# Substitutions in a minibinder against bleomycin resistance protein

The target is a bacterial bleomycin resistance protein.

Target sequence: MTMDKSPALKNINPMIPAGSDMEKAITFYEQQLGFTTIHQEGDPLSMAIVQRDGATIFLLHNNDQQLAEWTTFRVLVDGVEQLYTEFLAKGGQMIHPNGKLETKPWGMKEFAVIDPAGVCITFYEPAN

Starting binder sequence: SRTRFLRELARANGYDEKGIDAMLEYFRKKYPDFFEAIAGVKSYSELIAAMKAAGEKTPENKKAMDEFKHAISNQ

All structures and binding effects described here are computed predictions that await experimental testing.

## Ser73Thr and Asn74Asp

The first candidate has threonine in place of Ser73 and aspartate in place of Asn74, in the binder's C-terminal loop. Ser73 grazes the target's Thr72, Phe73 and Arg74, while Asn74 just reaches Thr72. The predicted effect is strongly negative, with no reliable binding pose. Such light contacts do not explain the loss, which could stem from either substitution.

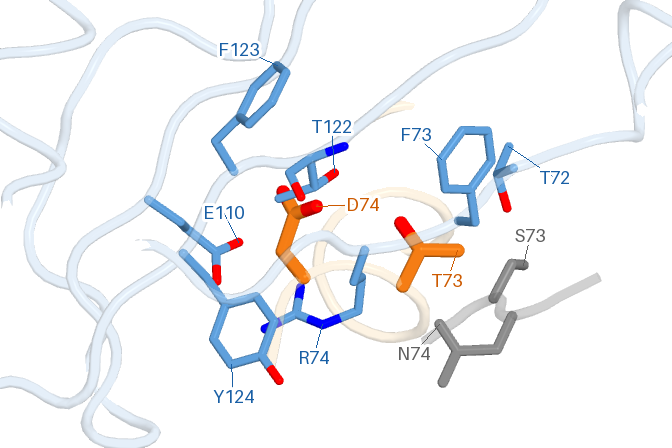
Ser73Thr and Asn74Asp laid onto the earlier pose near target Thr72, Phe73 and Arg74, with old side chains gray, new ones orange and target residues blue. Here and below, any dashes link polar atoms that lie close in one sampled model; the description keeps to bonds found in a majority of the models.

## Asp66Gln

Next comes glutamine in place of Asp66, a helix 5 residue that rests against the target's His96 and hydrogen-bonds to its Asn98. This is predicted to be severely damaging. No convincing complex forms, perhaps because the site needs the negative charge or short reach of aspartate.

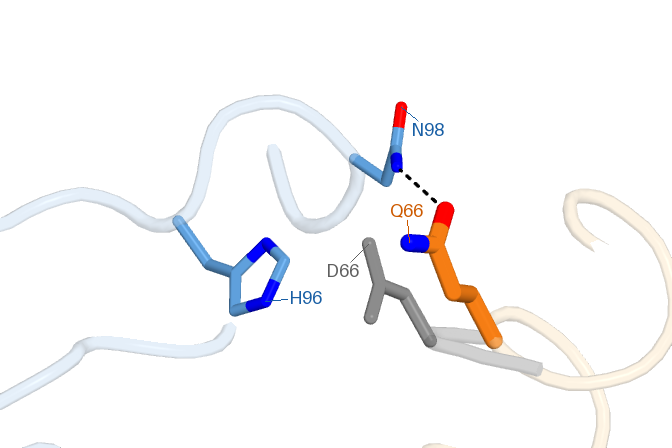
Asp66Gln beside target His96 and Asn98.

## Tyr15Met and Lys63Pro

This candidate carries methionine in place of Tyr15 and proline in place of Lys63. From a binder loop, Tyr15 hydrogen-bonds to the target's Arg74 and lies against its Trp106 and Met108; Lys63, in helix 5, touches target Asn98. The pair is expected to reduce affinity sharply, leaving the pose uncertain. Methionine lacks tyrosine's ring and hydroxyl, and proline can disrupt a helix, so either may be responsible.

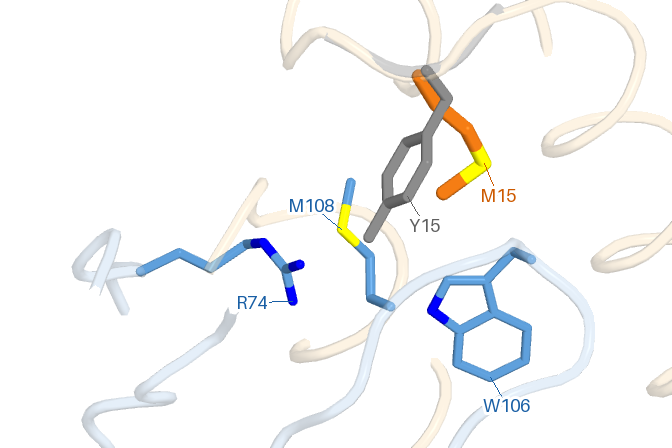
Tyr15Met laid onto the earlier pose near target Arg74, Trp106 and Met108.

## Tyr15Thr and Ala22Leu

Threonine in place of Tyr15 accompanies leucine in place of Ala22. The tyrosine bridges target Arg74 and Trp106, while the alanine, in helix 2, meets target Pro105. The candidate is a far poorer predicted binder, without a dependable pose. Threonine may be too short to bridge those residues, or leucine may crowd Pro105.

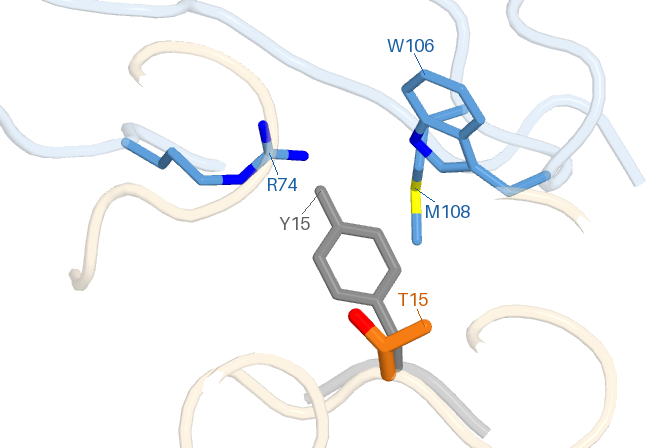
Tyr15Thr with target Arg74, Trp106 and Met108.

## Lys63Arg and Ala71Val

Helix 5 receives arginine in place of Lys63, which touches target Asn98, and valine in place of Ala71, which sits against target Trp106. Together they are predicted to be highly deleterious, and the binder cannot be placed with confidence. Arginine preserves the charge, whereas branched valine adds bulk and suits helices less well, making it a plausible but unproven cause.

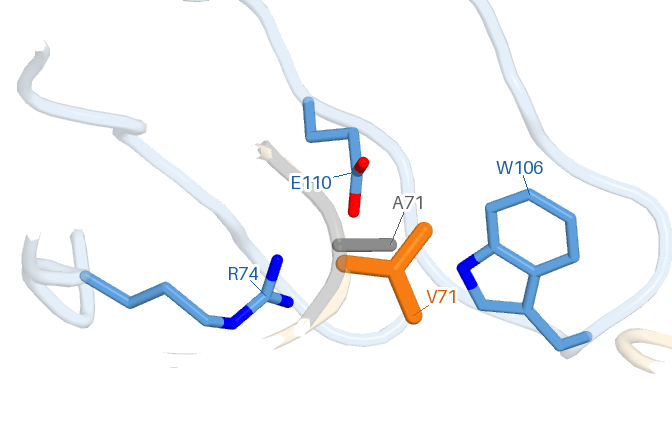
Ala71Val near target Arg74, Trp106 and Glu110.

## Lys63Glu and Asp66Arg

Glutamate in place of Lys63 and arginine in place of Asp66 reverse two binder charges facing target Asn98, with Asp66 also touching His96. The predicted effect is heavily negative, and no credible pose emerges. Losing the aspartate may be enough, given the glutamine result, although the two reversals cannot be separated.

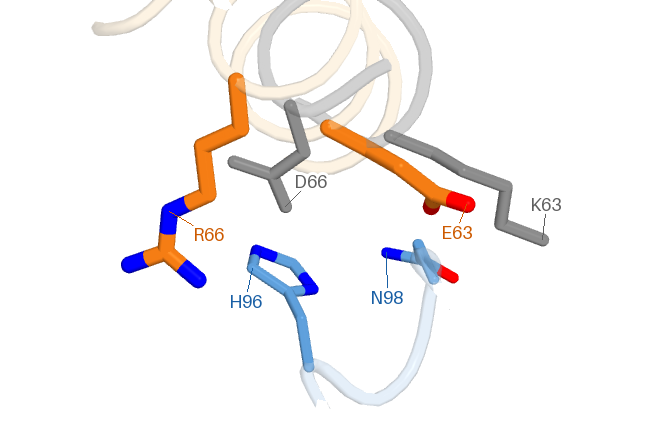
Lys63Glu and Asp66Arg facing target His96 and Asn98.

## Tyr26Ala and His70Tyr

Here the binder has alanine in place of Tyr26 and tyrosine in place of His70. Tyr26, in helix 2, covers target Pro105 and Trp106. His70, in helix 5, nestles against target His96 and Ala112, with backbone hydrogen bonds to Arg74 and Thr122. The combination is expected to reduce affinity greatly and yields no trustworthy complex. Alanine may uncover a hydrophobic patch, or the larger ring may overfill the histidine's site.

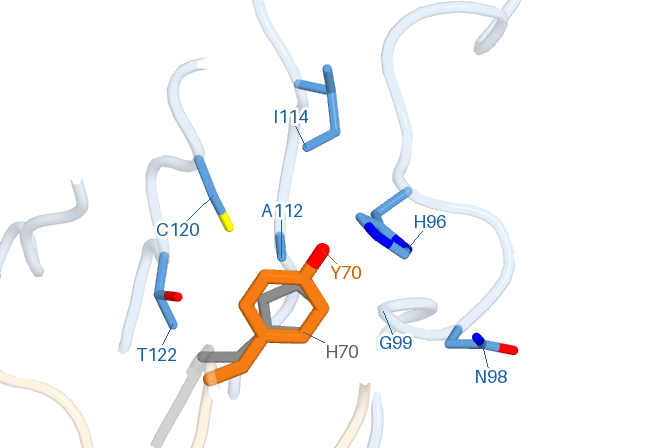
His70Tyr among target His96, Asn98, Ala112, Cys120 and Thr122.

## Lys63Leu

This candidate has only leucine in place of Lys63, the binder residue leaning on target Asn98. The substitution is predicted to be tolerated, ranking about level with the start, which remains the running best. Leucine touches both His96 and Asn98, though in a different binding pose. A positive charge here therefore seems dispensable, but the altered pose limits the comparison.

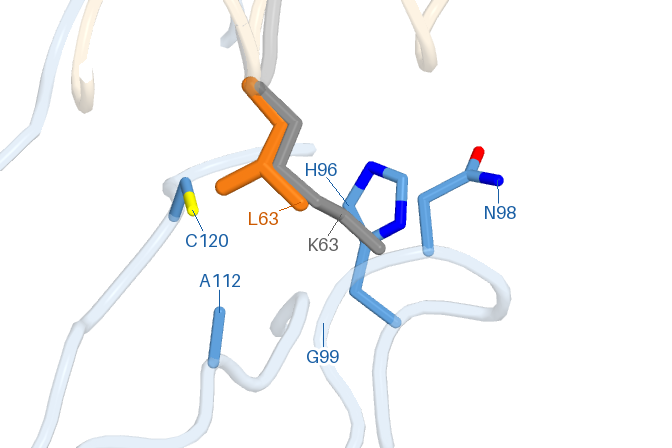
Lys63Leu near target His96 and Asn98, with the old binder laid onto the new pose.

## Asp66Asn

Asparagine in place of Asp66 keeps the shape of the side chain contacting target His96 and Asn98 but removes its charge. This is predicted to be very damaging, with no well-defined complex. Since glutamine fares similarly, the carboxylate itself probably matters, perhaps as a hydrogen-bond acceptor for Asn98.

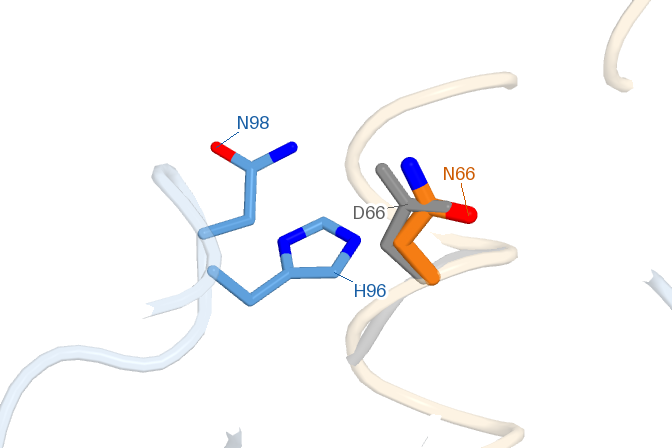
Asp66Asn laid onto the earlier pose beside target His96 and Asn98.

## Ile48Arg

In helix 4, the binder takes arginine in place of Ile48, which lies against target Trp70. The substitution is predicted to be advantageous, and this candidate becomes the running best. Arginine keeps the same partner, so the contacts alone do not explain the gain. Its flat, charged tip may interact favorably with the tryptophan ring.

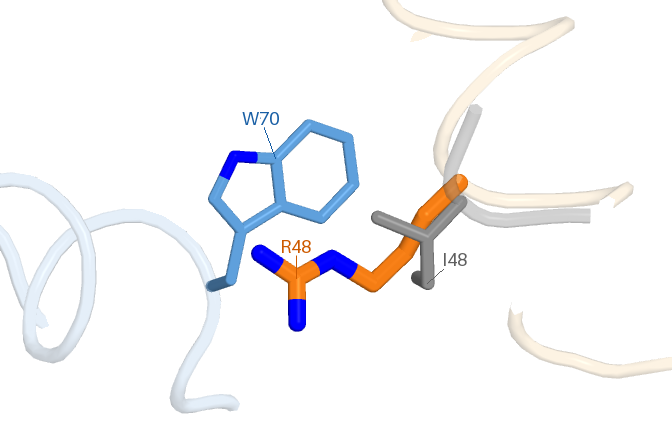
Ile48Arg against target Trp70.

## Met23Ile and His70Met

With Arg48 retained, isoleucine goes in place of Met23 and methionine in place of His70. Met23, in helix 2, touches target Trp106. His70 contacts target His96, Ala112 and Cys120, with backbone hydrogen bonds to Arg74 and Thr122. The pair is expected to enhance affinity, and both substitutions enter the running best.

Ile23 stays on Trp106. Met70 loses the Thr122 bond but keeps the other contacts and adds target Asn98 and Gly99. Elsewhere, binder Ala22 gains Trp106 and Ser73 settles against Thr72, while Tyr15 leaves Met108 and Phe27 leaves Trp106. Flexible methionine may fill its pocket better, but neither substitution can be credited alone.

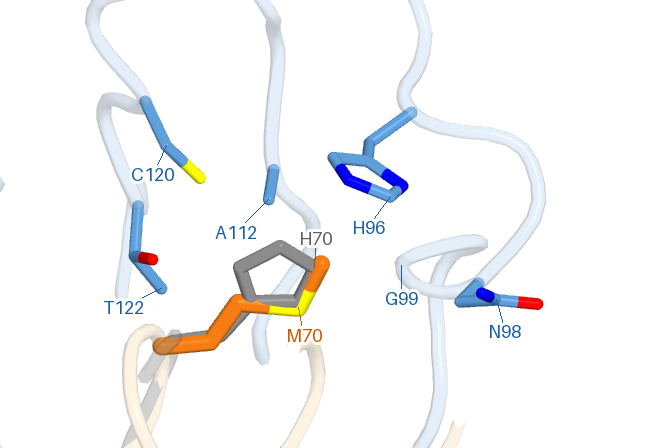
His70Met among target His96, Asn98, Gly99, Ala112, Cys120 and Thr122.

## Gly55Ala

The next candidate has alanine in place of Gly55, a helix 4 residue with no persistent target contact. It is predicted to be neutral, and the running best keeps glycine. Alanine makes no lasting contact either, which probably explains the lack of effect.

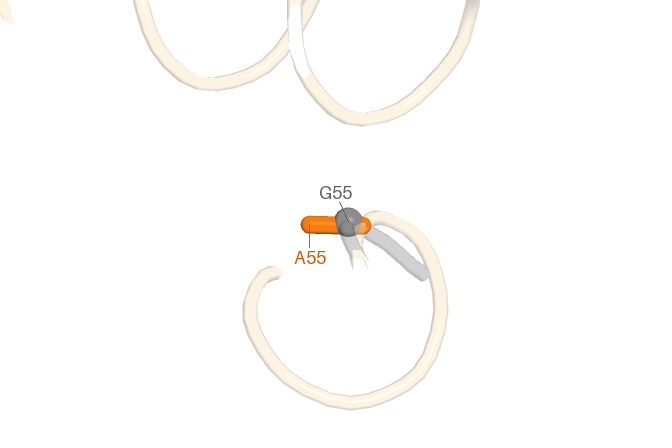
Gly55Ala, with no target residue near enough to draw.

## Arg48Ile

Isoleucine in place of Arg48 restores the binder's original residue against target Trp70. The predicted effect is negative. Isoleucine still touches the ring, and binder Lys69 gains a backbone hydrogen bond to target Thr72. The preference for arginine thus holds in a second background, suggesting that it offers more than hydrophobic contact.

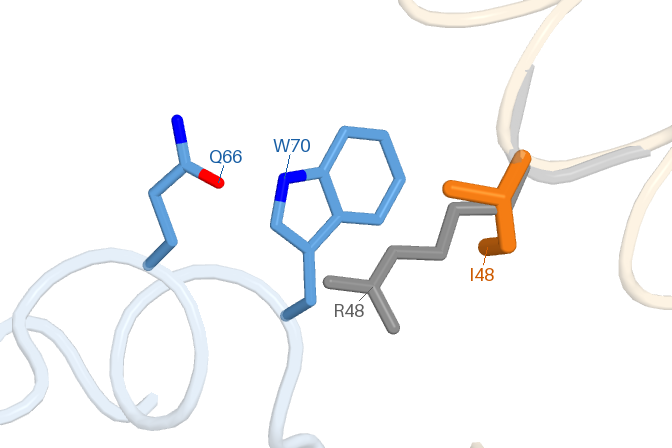
Arg48Ile near target Gln66 and Trp70.

## Ile23Phe and Arg48Ile

Phenylalanine in place of Ile23, which touches target Trp106, now joins isoleucine in place of Arg48, which touches target Trp70. This is a much poorer predicted binder than the running best. Both contacts persist, and binder Met70 regains the backbone bond to Thr122. However, binder Tyr15 loses its bond to Arg74, Ala22 leaves Trp106 and Ser73 leaves Thr72. The drop exceeds that for Ile48 alone, suggesting that the bulky phenylalanine displaces its neighbors.

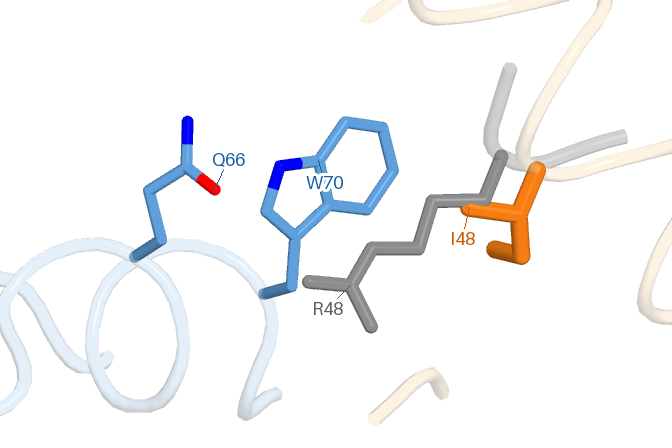
Arg48Ile beside target Gln66 and Trp70.

## Ala71Tyr and Asn74Ser

This candidate uses tyrosine in place of Ala71 and serine in place of Asn74. In the running best, Ala71 meets target Trp106, and Asn74 hydrogen-bonds to the target backbone at Trp70 and Thr72. The pair is predicted to be deleterious and is not kept.

Serine preserves those bonds, and tyrosine hydrogen-bonds to target Lys104 while touching Trp106 and Glu110. Binder Lys69 and Met70 gain backbone bonds to Thr72 and Thr122, respectively, but stop packing against Thr72 and Cys120. The large ring may shift helix 5, although serine could contribute.

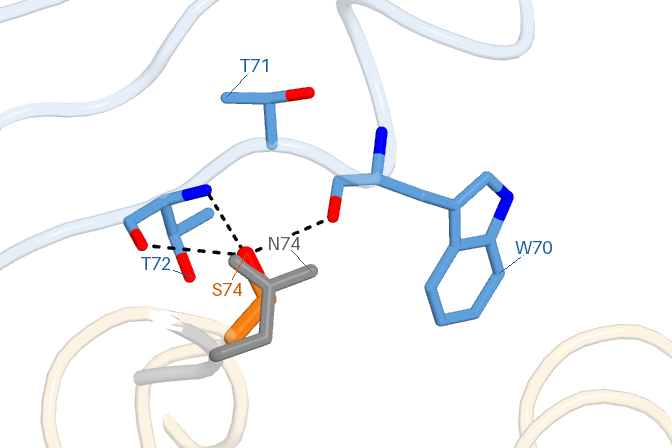
Asn74Ser alongside target Trp70, Thr71 and Thr72.

## Lys69Val

Helix 5 takes valine in place of Lys69, which lies along target Trp70 and Thr72 and hydrogen-bonds to the backbone of target Glu69. The substitution is expected to reduce affinity severely. Valine retains only the Thr72 contact, while binder Met70 regains its backbone bond to Thr122. Valine is probably too short to cover Trp70, and it has no amine to offer Glu69.

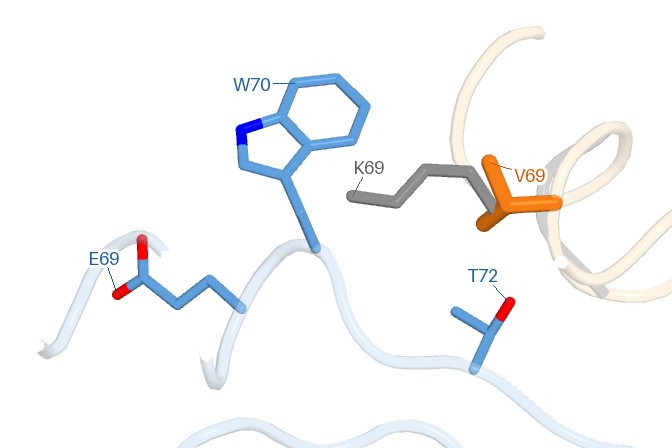
Lys69Val with target Glu69, Trp70 and Thr72.

## The overall best design

The best design carries isoleucine in place of Met23, arginine in place of Ile48 and methionine in place of His70. It is a far better predicted binder than the start, with a confidently modelled interface.

Final binder sequence: SRTRFLRELARANGYDEKGIDAILEYFRKKYPDFFEAIAGVKSYSELRAAMKAAGEKTPENKKAMDEFKMAISNQ

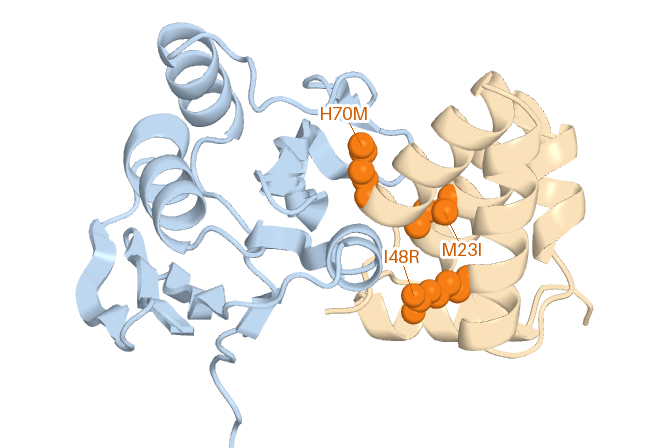
The final complex, with the target pale blue, the binder pale orange and side chains that differ from the start as orange spheres.

## What this target wants from a binder

The predictions favor covering two target tryptophans. Trp70 is met by binder Arg48, Met51, Met65 and Lys69, with long, positively charged side chains preferred at 48 and 69. Trp106 is met by binder Tyr15, Ala22, Ile23, Tyr26 and Ala71. Here the favored arrangement keeps both tyrosines, small residues at 22 and 71, and an aliphatic residue at 23, though this rests on paired substitutions.

Around target His96 and Asn98, the predictions favor aspartate at binder position 66 and, alongside Ile23, methionine at 70 reaching toward Ala112 and Cys120. The binder's tail adds backbone hydrogen bonds to target Thr72.

They disfavor removing the carboxylate at 66, shortening Lys69 to valine and, less certainly, adding large rings at 23, 70 or 71. Extra hydrogen bonds do not ensure better predicted binding when existing packing is lost.